# A minibinder for a cyanovirin-N domain protein

The starting design was a 90-residue minibinder against a cyanovirin-N domain-containing protein from leotiomyceta. All structures and binding outcomes here were computed, and none has experimental support.

Target sequence: MKLNTIMLLPAFATAIHAWTLVLGGQVFDGKGNRGCSRVTANAGSRLDWDRAILSSCCVHLYSDAGCSKQNGYSCSDWEKNLGQNVRAFKVTDC

Starting design: MKVTVSKKKAEKIVKALKSDAKKAMKLVISVIKKLVKKEAGIKLKGGKLQFLPDGKGNYDIALIANNIKFAGVIIIKSPSDVDLNVERLA

Computed backbone of the complex, before any changes:
Amino acid sequence: MKLNTIMLLPAFATAIHAWTLVLGGQVFDGKGNRGCSRVTANAGSRLDWDRAILSSCCVHLYSDAGCSKQNGYSCSDWEKNLGQNVRAFKVTDC
Amino acid sequence: MKVTVSKKKAEKIVKALKSDAKKAMKLVISVIKKLVKKEAGIKLKGGKLQFLPDGKGNYDIALIANNIKFAGVIIIKSPSDVDLNVERLA
């Protein structure tokens, strides 16, 4: 059950504390740091990162599934086509 | 705006871009700040760097500092020979 006016506010409040990440056609979200997370996203596919508005979350991209070979980084909103494959990501500094 | 990075700093940047995002950010932002001050007379403070491999051996970059957005490329000619090119977007 949703309150009309108040429910609009909860939706905005959730968005300001939650990040979202689109990689390989998959959508991920969270409210804090996220450890090494596997994904298959190929070169040429779309990257879309919306950091939490009230936090300083950063996304790290990796070319390996074990999060050891850095392949991209941003602490700001980010929309680009990937230049190389991505096999994992982390979210830090939230 | 363009600059050739010194050999020693280029080696550090190339290594950091592959393994240490925060070190890469600090090193690259330092180069951009000096370049922007020299070429545009703007003293940038702080800033948040983005970098992404372009698939051709180089890195696309963006920097947001002082509410100014810069976009550019790190051109890696060899592990010790690096050029940096940035332009103000807005």

The binder's strand 2 lay along a target strand, with Phe51 pairing its backbone with target Tyr73. Beside it, binder Gln50, Leu52 and Pro53 rested on a surface that included target Ser74, Trp78, Lys80 and Asn71. Where helix 1 met helix 2, the backbone of binder Ala16, Leu17, Lys18 and Ala21 hydrogen-bonded to target Gln70. Binder Lys22 and Asp60 formed salt bridges with target Asp93 and Lys80, respectively.

Each mutant was made from, and compared with, the best design so far, called the template.

## 1. Q50E

When Q50E went into the binder, predicted affinity fell sharply, and no reliable pose emerged. Gln50 had packed against target Ser74 and Trp78 and hydrogen-bonded to Ser74 and the backbone of Ser76 and Asp77. Glutamate has the same shape, but probably suffered from losing the amide donor and bringing negative charge near Asp77.

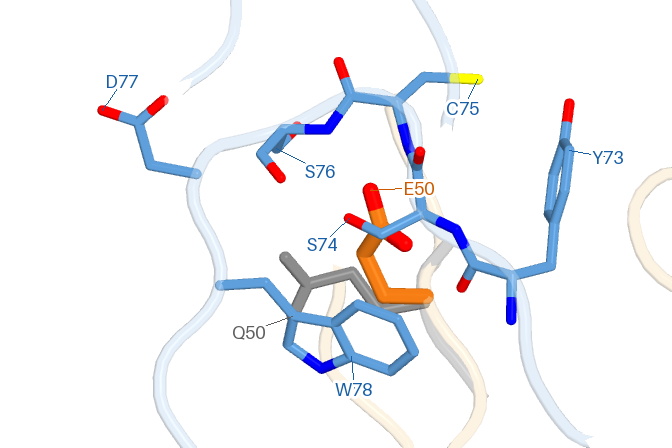
Q50E overlaid on the template's pose near target Ser74, Asp77 and Trp78, with the old side chain gray, the new one orange and target residues blue. Throughout, dashed lines are the polar contacts of just the one model drawn; the description keeps to bonds found in a majority of the models.

## 2. A21E

A21E was a heavy loser for predicted binding. Ala21, in helix 2, had sat against target Tyr73 while its backbone bonded to Gln70. The mutant could not be placed with confidence, perhaps because a long, charged side chain did not fit where a methyl group had met the ring.

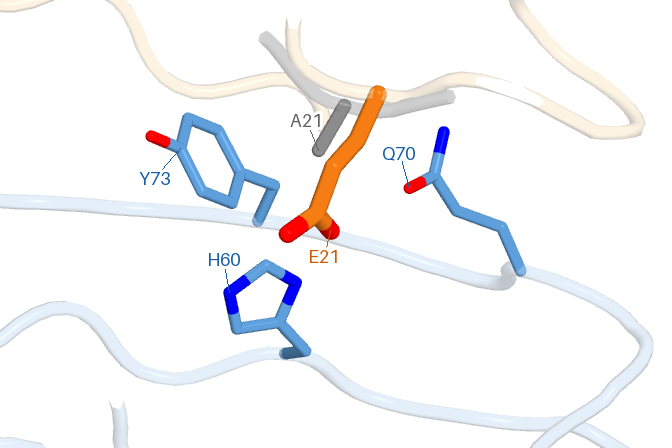
A21E superimposed on the template's pose, beside target His60, Gln70 and Tyr73.

## 3. F51L

With F51L, modelled binding went down steeply and the pose became uncertain. Phe51 had covered target Gln70, Gly72 and Tyr73 from the middle of strand 2. Leucine can make the same backbone bond, so the loss more likely came from giving up a broad, flat ring over the exposed glycine.

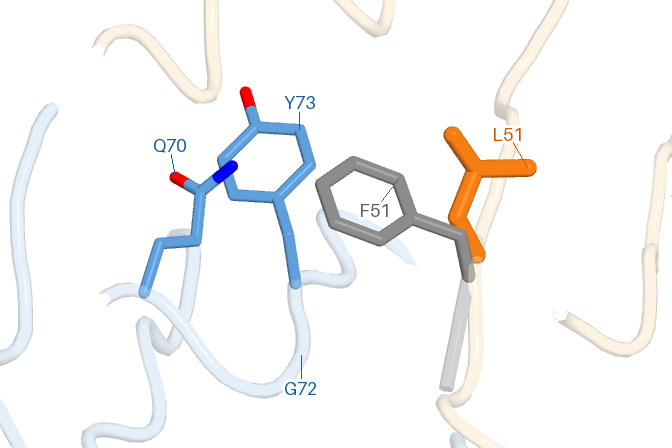
F51L laid onto the template's pose, with target Gln70, Gly72 and Tyr73.

## 4. I76P

Putting in I76P raised predicted affinity, and this mutant became the template. Position 76, in the binder's strand 4, made no lasting contact with the target as either residue. Proline may have acted through the binder's fold, but the contacts did not explain the gain.

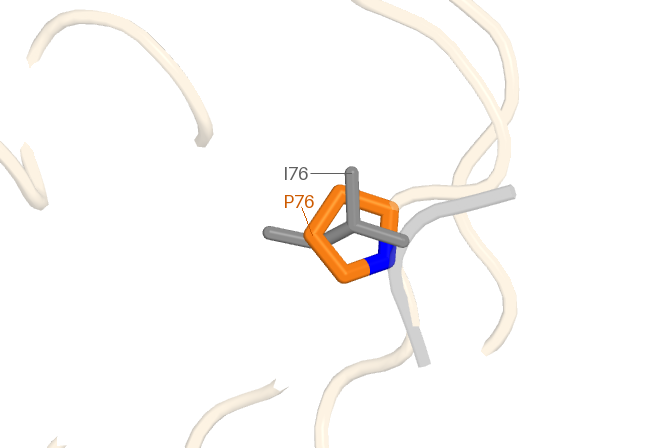
I76P, with no target residue close enough to show.

## 5. D83E

D83E counted as a loser for computed binding. Neither aspartate nor the longer glutamate engaged the target steadily from this site in the binder's strand 5. The charge was unchanged, and the interface offered no explanation.

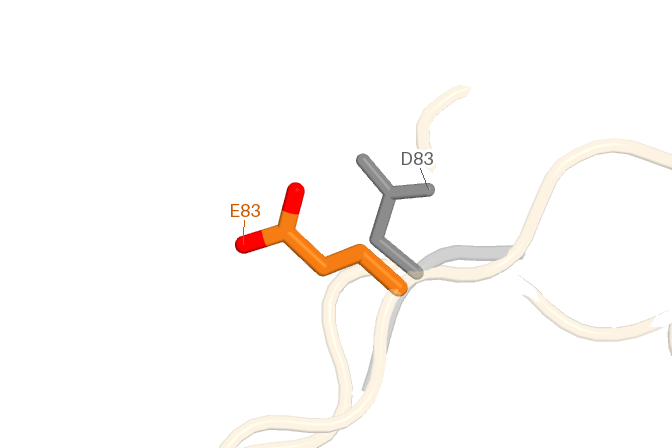
D83E, with no target residues within drawing range.

## 6. L49Y

Making L49Y sent predicted binding far down and left no dependable pose. Leu49, in strand 2, had only grazed target Tyr73, Ser74 and Cys75. A larger, rigid phenol may have crowded that edge or disturbed the binder's own packing.

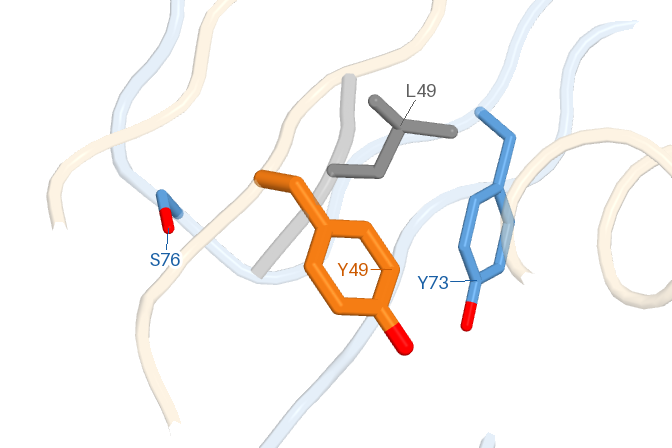
L49Y overlaid on the template's pose, near target Tyr73 and Ser76.

## 7. K22F

With K22F in the binder, expected affinity dropped greatly. Lys22 had reached from helix 2 to target Asp93, and the mutant had no convincing pose. Phenylalanine cannot form that salt bridge, which suggested that the charge pair mattered.

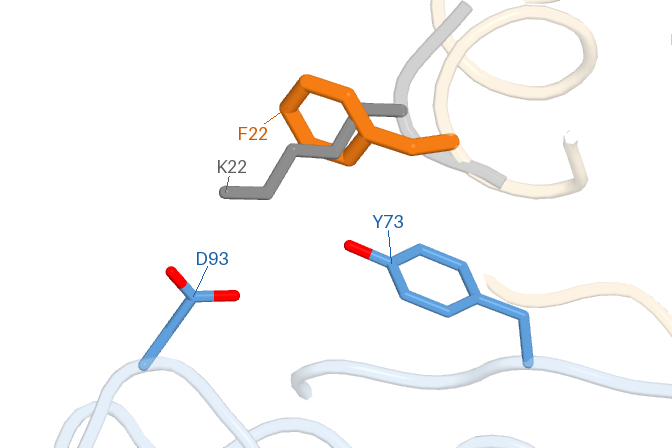
K22F laid onto the template's pose, with target Tyr73 and Asp93.

## 8. K22L

K22L was also a severe loser for modelled binding, again without a trustworthy pose. Leucine is smaller than phenylalanine but equally unable to pair with target Asp93. The two results pointed to the missing charge more than to ring bulk.

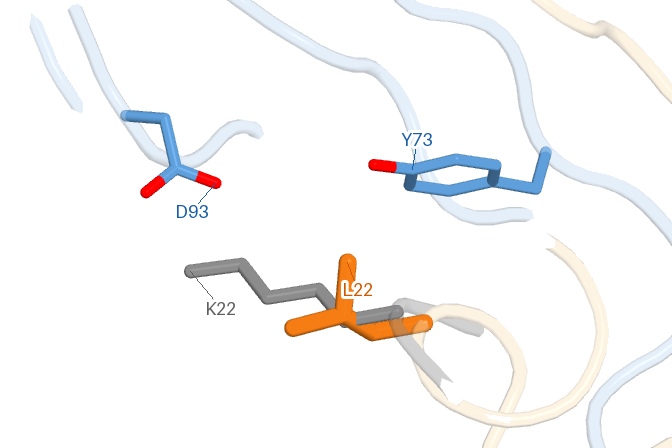
K22L superimposed on the template's pose, with target Tyr73 and Asp93.

## 9. K18F

With K18F, predicted binding went down sharply, and the complex could not be modelled reliably. Lys18, at the end of helix 1, had bonded to target Gln70 backbone to backbone. Phenylalanine could do so in principle, so its bulky, nonpolar side chain may have unsettled the local shape.

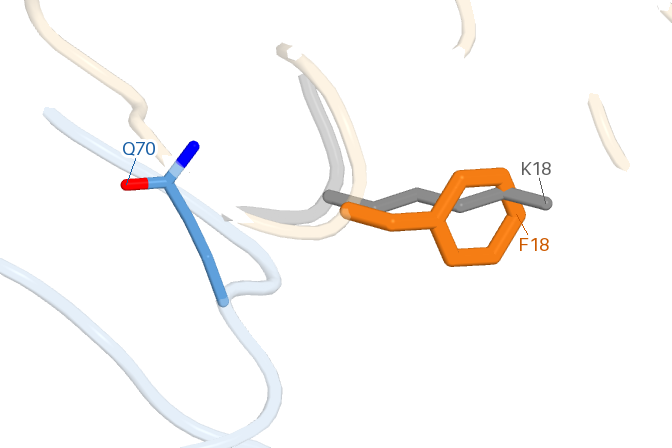
K18F overlaid on the template's pose, next to target Gln70.

## 10. G55S

When G55S was introduced, predicted affinity rose, and the change joined I76P in the template. Gly55, in a binder loop, had brushed target Gly83 and Gln84, whereas serine brushed only Gly83. Its neighbour Asp54 gained a backbone hydrogen bond to Gln84, possibly because serine restricted the loop.

The gain came despite losing binder Lys48's packing on target Cys75, Gln50's bond to the target Ser76 backbone and Asp60's salt bridge with target Lys80.

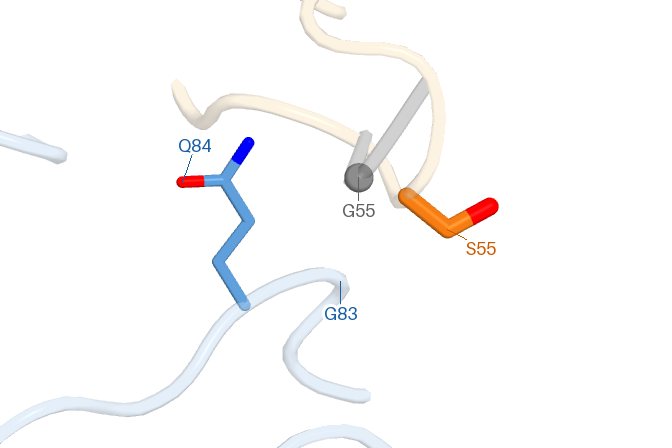
G55S beside target Gly83 and Gln84.

## 11. P53L

P53L was a winner for predicted binding and was carried forward. Like proline, Leu53 packed against target Asn71 and Gln84, but it also formed a backbone-to-backbone hydrogen bond with Asn71. Proline lacks a backbone NH, so replacing it probably let strand 2 extend its pairing. Binder Leu52 lost a contact with target Leu47.

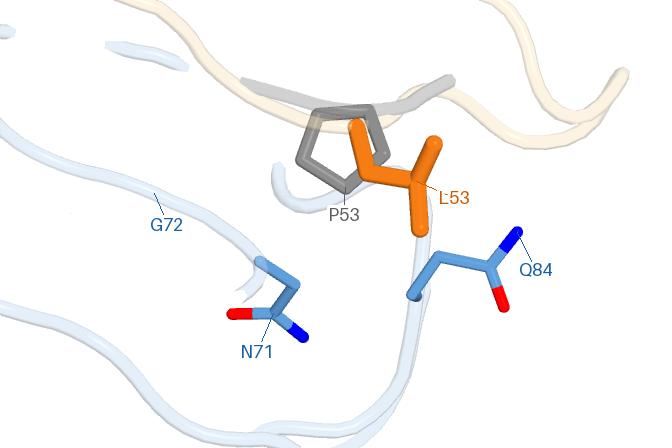
P53L with target Asn71, Gly72 and Gln84.

## 12. Q50H

Making Q50H lowered modelled binding by a wide margin. His50 still lay against target Ser74 and Trp78 but lost the hydrogen bonds to Ser74 and the Asp77 backbone. A new contact between binder Asp60 and target Lys80 did not compensate. Together with Q50E, this suggested that the site needed glutamine's neutral, flexible amide.

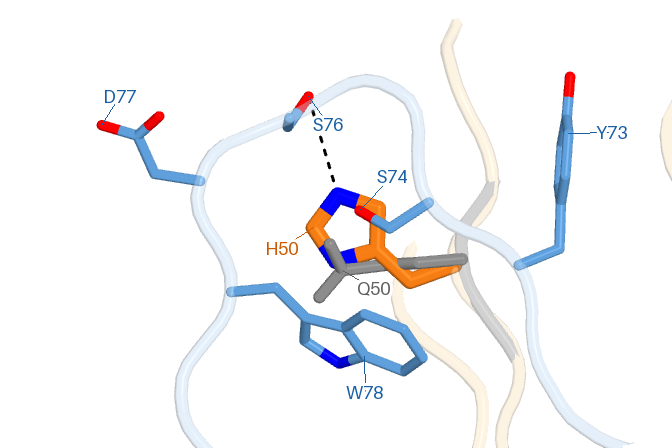
Q50H among target Ser74, Ser76, Asp77 and Trp78.

## 13. K18S

With K18S in place, predicted affinity roughly held, and the template kept its lysine. Ser18 preserved the backbone bond to target Gln70, although binder Ala16 and Ala21 lost theirs. Lysine's length and charge therefore seemed dispensable, with a small polar residue serving where phenylalanine had not.

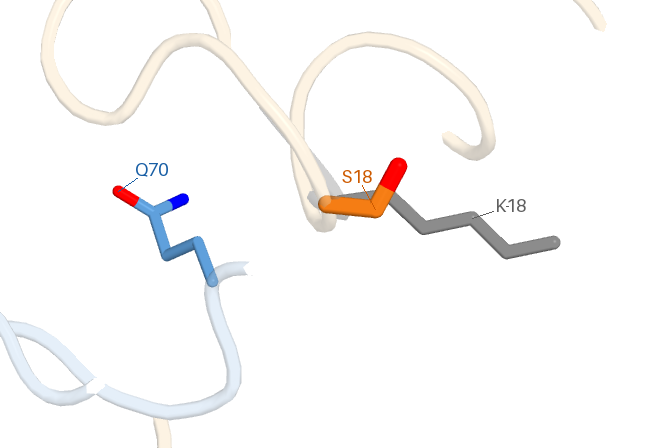
K18S next to target Gln70.

## 14. L17E

L17E was a major loser for computed binding. Leu17 had bonded to target Gln70 through its backbone, but Glu17 made no steady contact, and binder Ala16, Lys18 and Ala21 also let go of Gln70.

New contacts from binder Lys48, Phe51 and Ser55, to target Cys75, Asn71 and Gly83 respectively, did not offset this. Leucine probably helped hold the end of helix 1 in position, a role poorly suited to a charged residue.

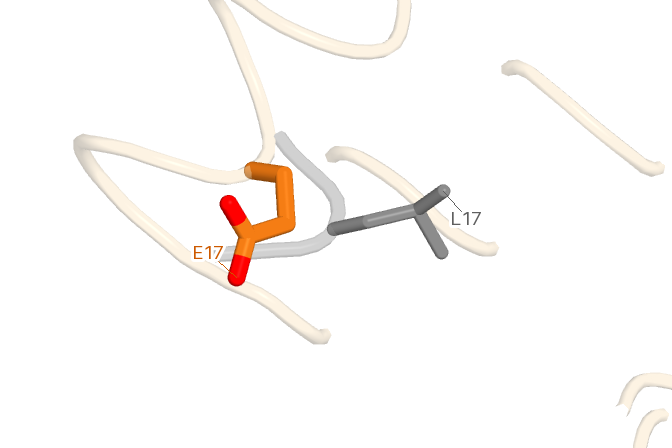
L17E, with the template laid onto the mutant's pose and no target residue near enough to draw.

## 15. K18V

With K18V, expected binding went down drastically, and no clear pose remained. Valine is small, so bulk alone could not account for the results at this link to target Gln70. Both disfavored residues were hydrophobic, unlike lysine and serine, and valine's branching may also have strained the helix end.

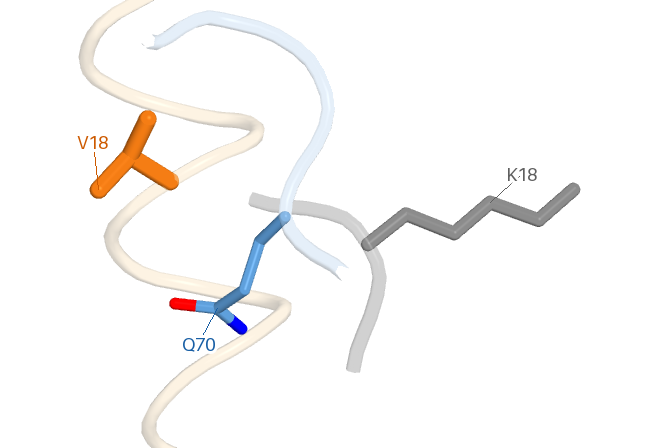
K18V laid onto the template's pose, beside target Gln70.

## 16. L49A

Putting in L49A reduced predicted affinity. Alanine skimmed target Tyr73 much as leucine had, while binder Met25 gained packing on Tyr73 and Phe51 on target Asn71. These contacts did not explain the decline. With tyrosine also disfavored, leucine may have been the size needed to support strand 2.

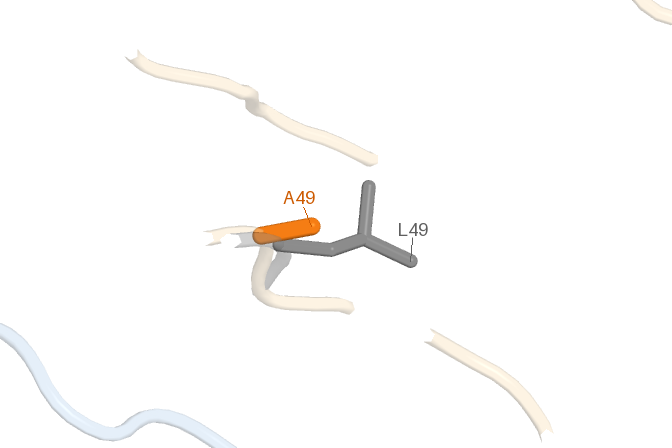
L49A, with no target residue close enough to appear.

## 17. L17Y

L17Y was a big loser for modelled binding. As with glutamate, position 17 left the target, and binder Ala16, Lys18 and Ala21 lost their bonds to target Gln70. Added packing of binder Met25 on target Tyr73 and Phe51 on target Asn71 did not rescue it. Since an uncharged ring was disfavored too, leucine's aliphatic shape seemed important.

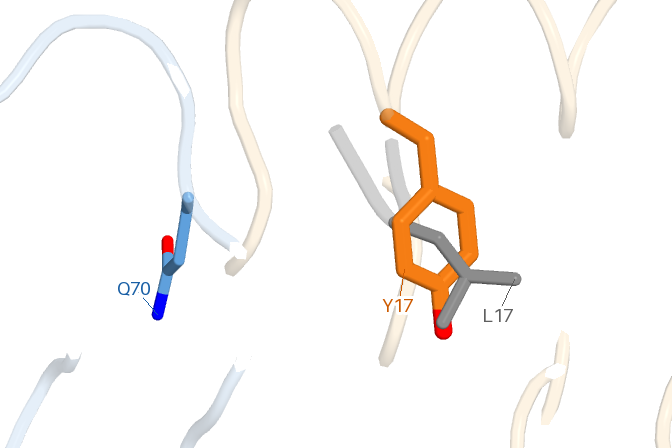
L17Y near target Gln70.

## 18. A16G

Making A16G brought predicted binding down. Gly16 lost alanine's backbone bond to target Gln70, and binder Ala21 came away from both Gln70 and Tyr73, although Met25 gained contact with Tyr73. Glycine's flexibility may have loosened helix 1. K18S had shed the same hydrogen bonds at no evident cost, so their loss was unlikely to be the whole reason.

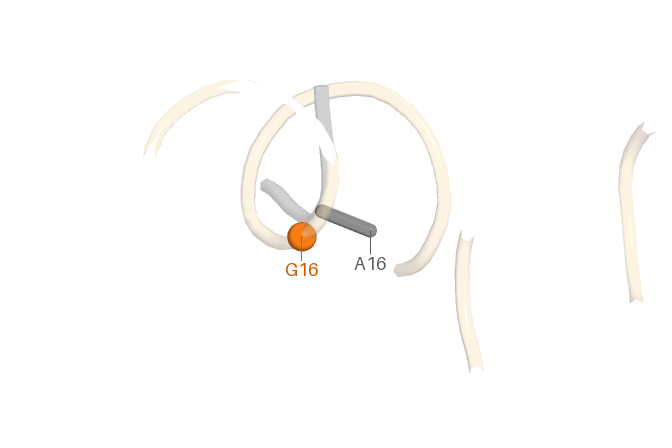
A16G, with no target residue within drawing range.

## 19. L52F

When L52F went in, predicted affinity fell. Leu52 had packed against target Trp78 and Lys80. Phenylalanine kept these and also reached target Leu61, Asn71, Leu82, Gly83, Gln84 and Val86. Binder Met25 gained packing on target Tyr73, and Ser55 a backbone bond to target Gly83. The contacts gave no reason for the decline, though the ring may have fitted only with strain.

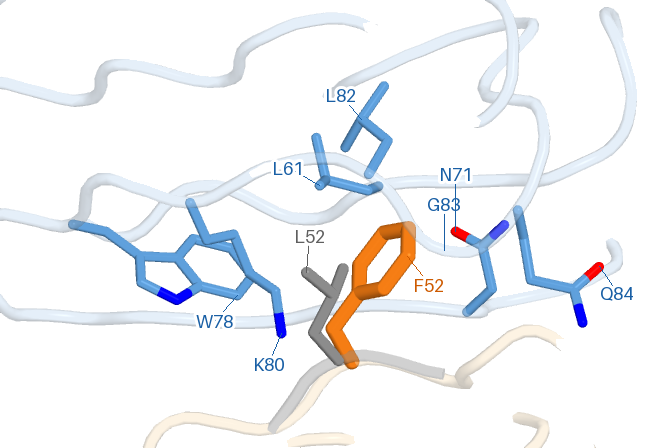
L52F surrounded by target Leu61, Asn71, Trp78, Lys80, Leu82, Gly83 and Gln84.

## The resulting design

The best design was G55S+P53L+I76P. It was predicted to bind far better than the starting design, and its interface was modelled with confidence.

Final sequence: MKVTVSKKKAEKIVKALKSDAKKAMKLVISVIKKLVKKEAGIKLKGGKLQFLLDSKGNYDIALIANNIKFAGVIIPKSPSDVDLNVERLA

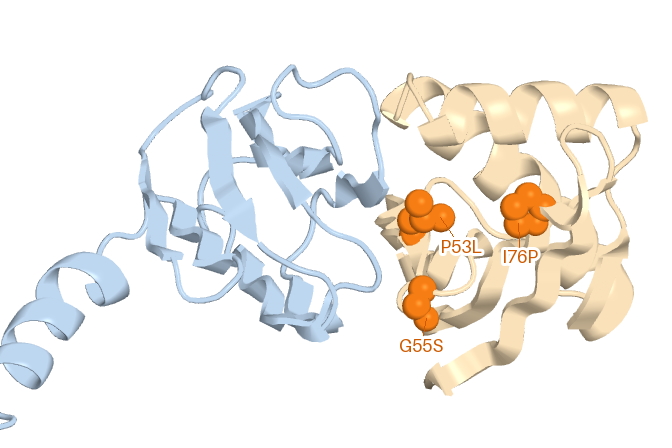
The whole final complex, with the target pale blue, the binder pale orange and the changed side chains as orange spheres.

## What this target wants

The predictions favored a binder strand paired with target Asn71 and Tyr73. Along it, they preferred a glutamine amide at 50 for target Ser74 and Asp77, an aromatic ring at 51 over target Gly72, and leucine at 52 against target Trp78 and Lys80. They also favored a free backbone NH at 53, supplied by leucine, and serine over glycine at 55.

Around target Gln70, they favored binder Ala16 and Leu17, a polar residue at 18 and a small alanine at 21 against target Tyr73. Position 22 did best with lysine facing target Asp93. Binder Leu49, Pro76 and Asp83 were preferred despite little or no target contact.

The predictions argued against hydrophobic residues at 18 or 22, glutamate at 17, 21 or 50, histidine at 50, glycine at 16, and trimming position 49 or 51. They also disfavored replacing the leucines at 17, 49 and 52 with aromatic rings, even where the ring touched more of the target.